Designing a minibinder against a TPR repeat protein

The target is a tetratricopeptide TPR_1 repeat-containing protein from Gracilinema caldarium, or possibly one domain of it: MNLLYAFYERRALNAFVENDFPKARDLFNKMLKKWPQRIGIRHNLGLVYVALRDFQAAETCFLKDLEDYGESVSRHRALGDLYFSWGKASESAQHYEKALALARAENRGSRSEISPDINFMQRRIALCNNEEAFRKAMEGEAALQRGLAAQQHKDWELAYREFKTAAEADPTNFPAWNNRGSIAMNMYKDIDEAKRCFAEAAKLSAAPAIMQNLLLVTKGR

Our starting binder has 63 residues: MFDFSREFSNPDLYVAWFRYALEKANKPEEIEFLLETIEKYYPNNKEFKKLAKEIKKILKKKK

The site is mostly helical. The binder's opening loop runs past target F174, N179 and S182, its first helix meets target R10 to E18 and A206 to Q212, and its second lies along target M211 to K219. Every structure and change in binding here is computed, not measured.

Trial 1. We begin with two first-helix swaps, A16G and F18E. Binder A16 touches target L13, and F18 rests on target P208 and Q212. The predicted effect on target engagement is a large drop from the running best, our starting design. No reliable pose emerges. Glycine may loosen the helix, and glutamate may suit the proline surface poorly.

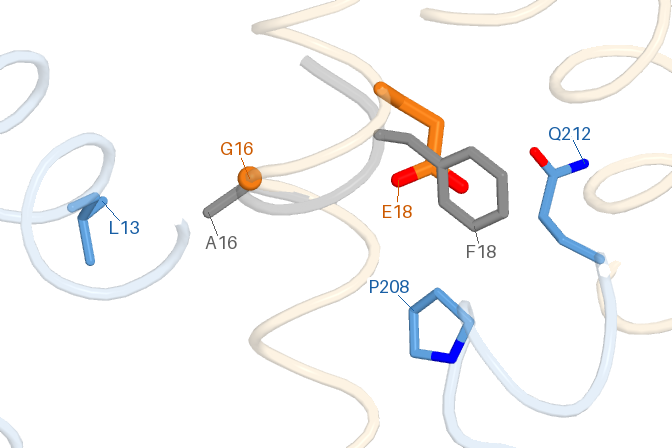
A16G and F18E near target L13, P208 and Q212, with old side chains gray, new ones orange and target residues blue. Each close-up shows one of several predicted models, with close polar atoms joined by dashes; some don't hold up in repeat predictions, and the text doesn't count them.

Trial 2. M1L and F2L change the binder's tip, where M1 touches target N186 and M187, and F2 meets target Q212 and N213. The variant is predicted to perform on par with the running best. L1 finds no lasting partner and L2 only grazes target A209, so the original contacts seem dispensable here.

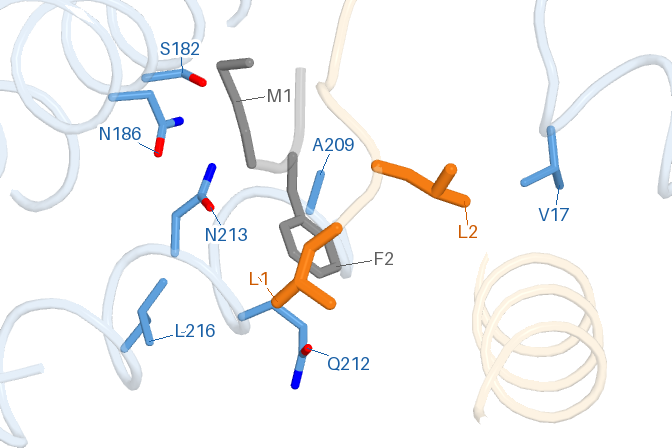
M1L and F2L near target N186, A209, Q212 and N213.

Trial 3. Next come Y14Q and R19N in the first helix. Binder Y14 covers target A206 to P208, while R19 has no regular partner. Modelled binding parallels the running best. Q14 retains target P208 and N19 reaches target R10. Binder F8 picks up target A207 and P208, perhaps compensating for the missing ring.

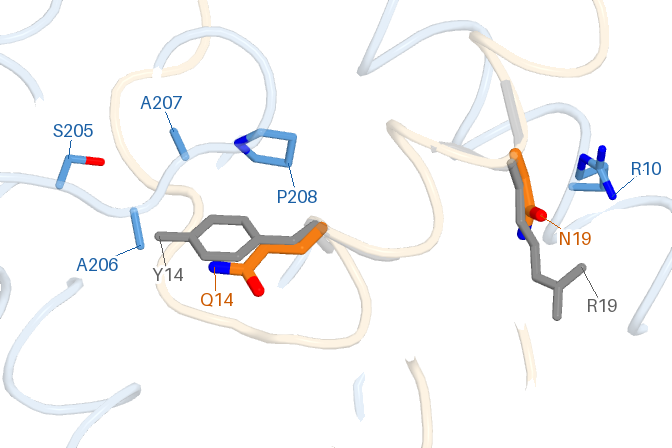
Y14Q and R19N near target R10 and A206 to P208.

Trial 4. F4Y and Y42L alter loops at opposite ends. Binder F4 sits against target F174, A207 and A209, and Y42 hydrogen-bonds to target A206's backbone. The prediction is that these swaps leave the binder holding less tightly. Y4 adds target P175 and N178, but leucine cannot make Y42's bond, a plausible cost.

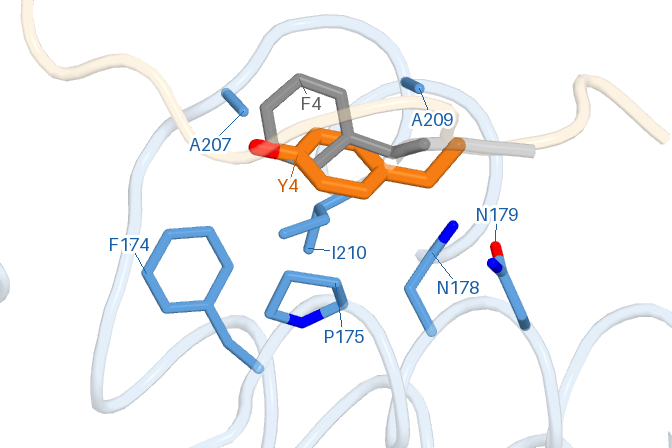
F4Y near target F174, P175, N178 and A209.

Trial 5. Now take F2Y with T37F. Binder F2 meets target Q212 and N213, while second-helix T37 touches target M211 and hydrogen-bonds to target Q212. Predicted engagement falls below the running best. The pose shifts, and Y2 spreads across target M185, F198 and V217. F37 loses the hydrogen bond, and its bulk may force the movement.

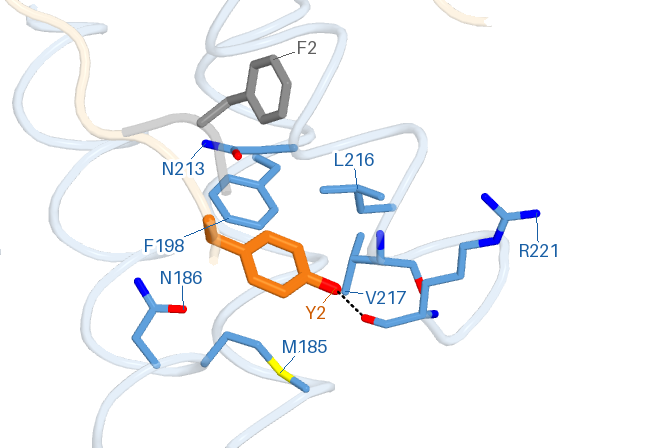
F2Y near target M185, N186, F198 and V217.

Trial 6. F2Y returns with L34H, replacing a second-helix leucine that brushes target Q212. Against the target, this variant is expected to match the running best. Y2 lies along target A209, Q212, N213 and L216, and H34 hydrogen-bonds to target Q212. Tyrosine seems tolerable, which casts suspicion on T37F in trial 5.

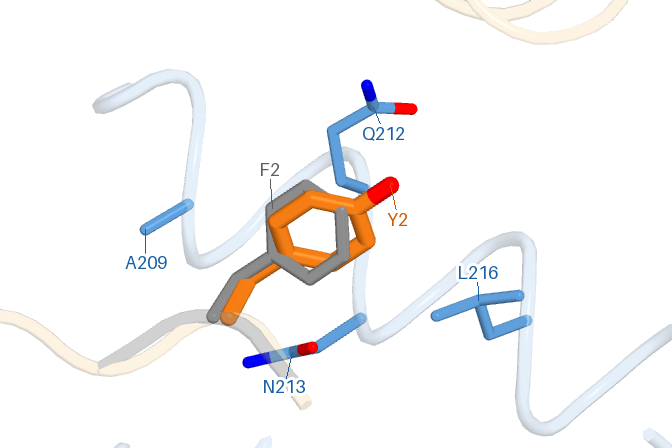
F2Y near target A209, Q212, N213 and L216.

Trial 7. Consider E7M and Y14L. In the opening loop, binder E7 forms a salt bridge with target R77, though close to the like-charged target D81. Y14 covers target A206 to P208. Computed binding badly underperforms the running best. M7 keeps only target F174, and L14 only target P208. Since Y14Q was tolerated, the lost bridge may matter, though neither swap is isolated.

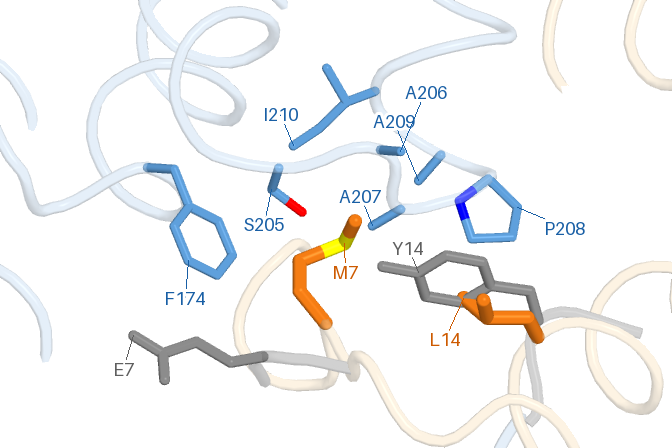
E7M and Y14L near target F174 and A206 to P208.

Trial 8. E36L and T37H sit in the second helix, where binder E36 pairs with target K219 and T37 bonds to target Q212. These swaps probably loosen binding, by the prediction. H37 preserves its bond and adds contacts, but L36 gives up the salt bridge. Lost charge pairing or crowding at 37 could be responsible.

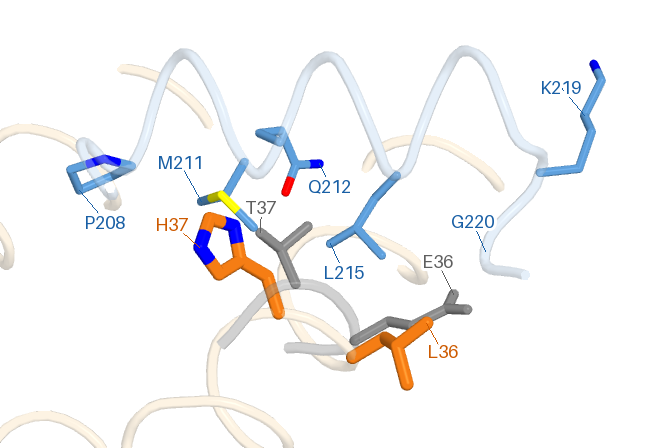
E36L and T37H near target M211, Q212, L215 and K219.

Trial 9. We try D3Y and Y14P. Binder D3 hydrogen-bonds to target S182, and Y14 lies over target A206 to P208. The modelled effect is reduced engagement relative to the running best. In a shifted pose, Y3 reaches target Q212, N213 and L216, while P14 keeps only target P208. Proline may disturb the helix's start, masking any benefit from Y3.

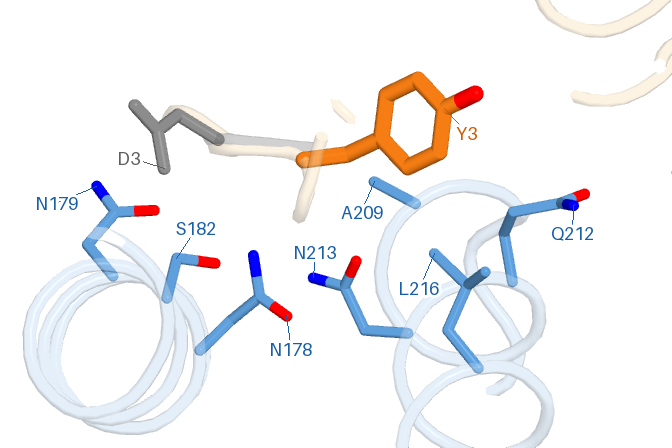
D3Y near target S182, Q212, N213 and L216.

Trial 10. D3F comes with W17Y. Binder D3 bonds to target S182, and first-helix W17 touches target V17, P208, A209 and Q212. The variant is predicted to perform better than the running best, and both swaps carry forward. F3 settles against target A209, Q212, N213 and L216, its backbone bonding to target N178, S182 and N213. Binder F2 now meets target M185, and Y17 hydrogen-bonds to target Q212. Burying a ring while satisfying nearby polar groups likely helps, though the swaps share the credit.

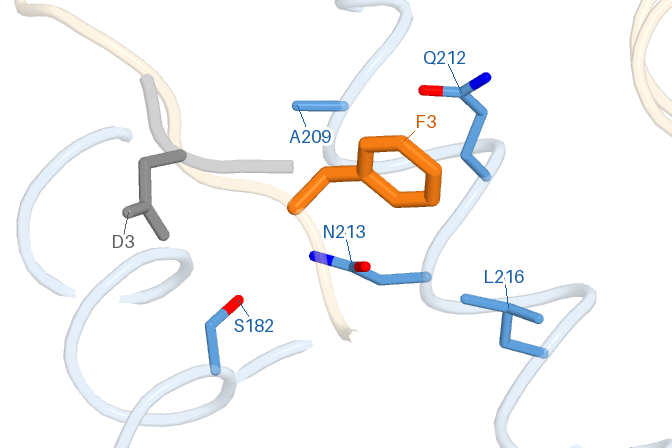
D3F near target S182, A209, Q212, N213 and L216.

Trial 11. Next are E23K and L34M. First-helix E23 forms a salt bridge with target R10 and a hydrogen bond with target N14, while binder L34 skims target Q212. Predicted binding underperforms the running best. M34 remains peripheral, and K23 loses both bonds. A positive charge beside arginine is the likelier problem.

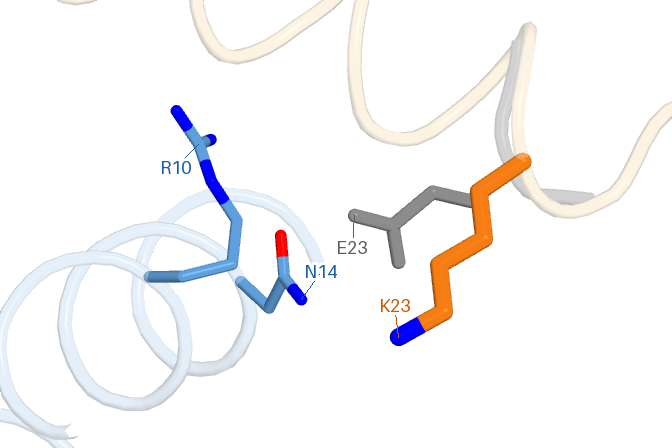
E23K near target R10 and N14.

Trial 12. R6S and Y42K change loop residues. Binder R6 leans on target F21, and Y42 touches target M211 and bonds to target A206's backbone. We should expect a looser hold than the running best has. S6 just grazes target N19 and P175, and K42 has no lasting contact. As in trial 4, losing the tyrosine may contribute.

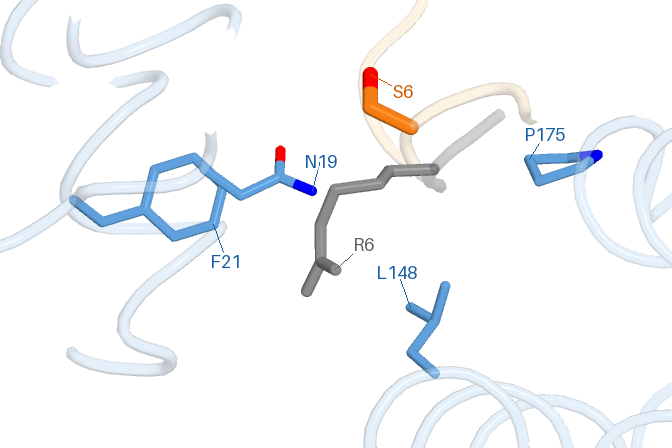
R6S near target N19, F21 and P175.

Trial 13. We pair F3T with T37I. Binder F3 nestles against target A209, Q212, N213 and L216, and T37 touches target M211 and Q212. Computed engagement is lower than for the running best. T3 turns to target Q151 and N179, binder F2 leaves target M185, and I37 keeps only target Q212. The ring may hold the loop in register, although changes at 37 have accompanied losses before.

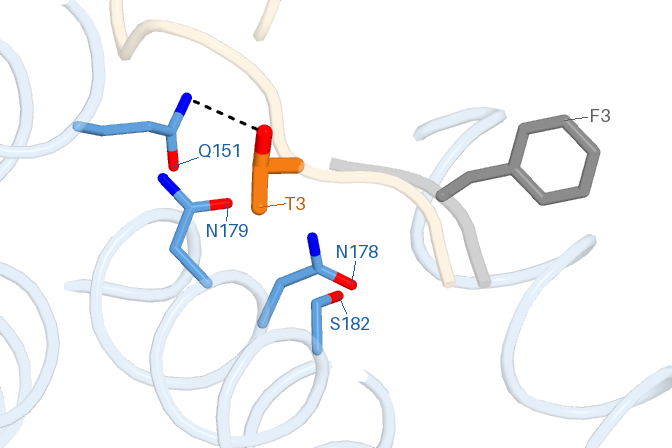
F3T near target Q151, N178, N179 and S182.

Trial 14. E7Y and N10D alter the opening loop. Binder E7 now bonds to target Q145 near the like-charged target E141, and N10 touches target L47. The modelled variant performs on par with the running best. Y7 bonds to target R124 and N173, and D10 to target H43. With no R77 bridge left to lose, E7 may have become easier to replace.

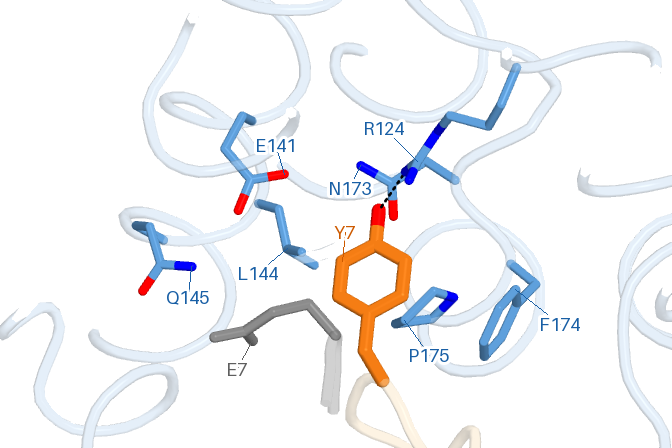
E7Y near target R124, L144, N173 and F174.

Trial 15. F3Y adds a hydroxyl and Y41F removes one. Binder F3 lies between target A209 and L216, and second-helix Y41 rests on target M211 and L214. Predicted binding parallels the running best. Both residues keep their contacts, suggesting that the rings matter more than the hydroxyls.

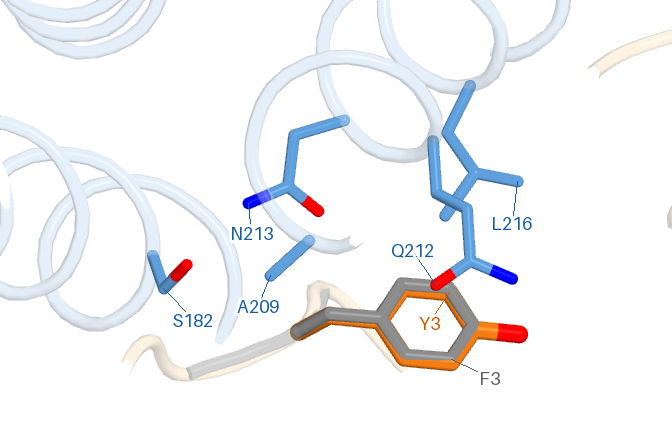
F3Y near target A209, Q212, N213 and L216.

Trial 16. N10P and L13F sit just before the first helix. Binder N10 touches target L47, and binder L13 touches target F16 and L47. By prediction, these swaps leave the binder holding more tightly, and both are kept. P10 adds target F16, F13 adds target L13 and N44, and binder R6 now bonds to the backbone of target F16 and V17. Proline may stiffen the loop while phenylalanine fills a greasy patch.

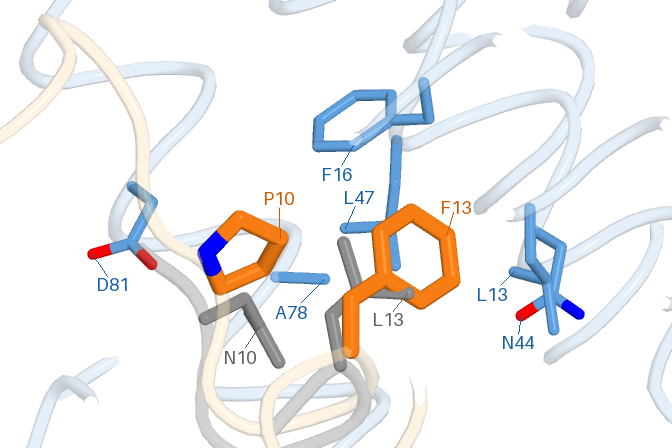
N10P and L13F near target L13, F16, N44 and L47.

The best design overall carries D3F, N10P, L13F and W17Y, and its predicted binding far exceeds the start's: MFFFSREFSPPDFYVAYFRYALEKANKPEEIEFLLETIEKYYPNNKEFKKLAKEIKKILKKKK

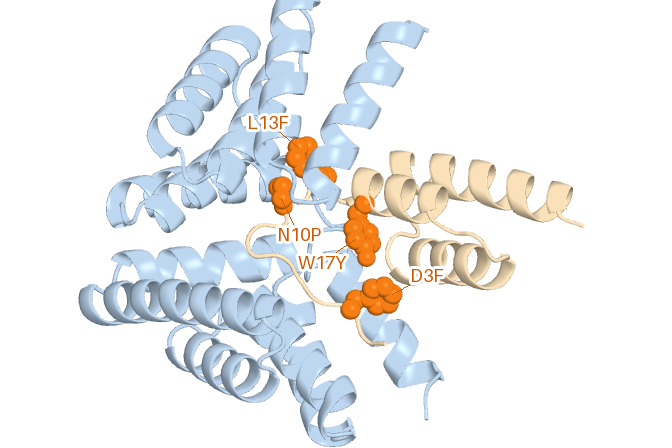
The final complex, with the target pale blue, the binder pale orange and changed side chains as orange spheres.

So what does this target want? Remembering that swaps came in pairs, the predictions favor an aromatic ring at binder position 3, against target A209, Q212 and L216, and nonpolar residues at 10 and 13, over target F16 and L47. They favor tyrosines at 17 and 42, bonding to target Q212 and the A206 backbone, a ring at 41, and acids at 23 and 36, facing target R10 and K219. They disfavor enlarging binder T37, reversing the charge at 23, proline or leucine at 14, and glycine at 16 combined with glutamate at 18.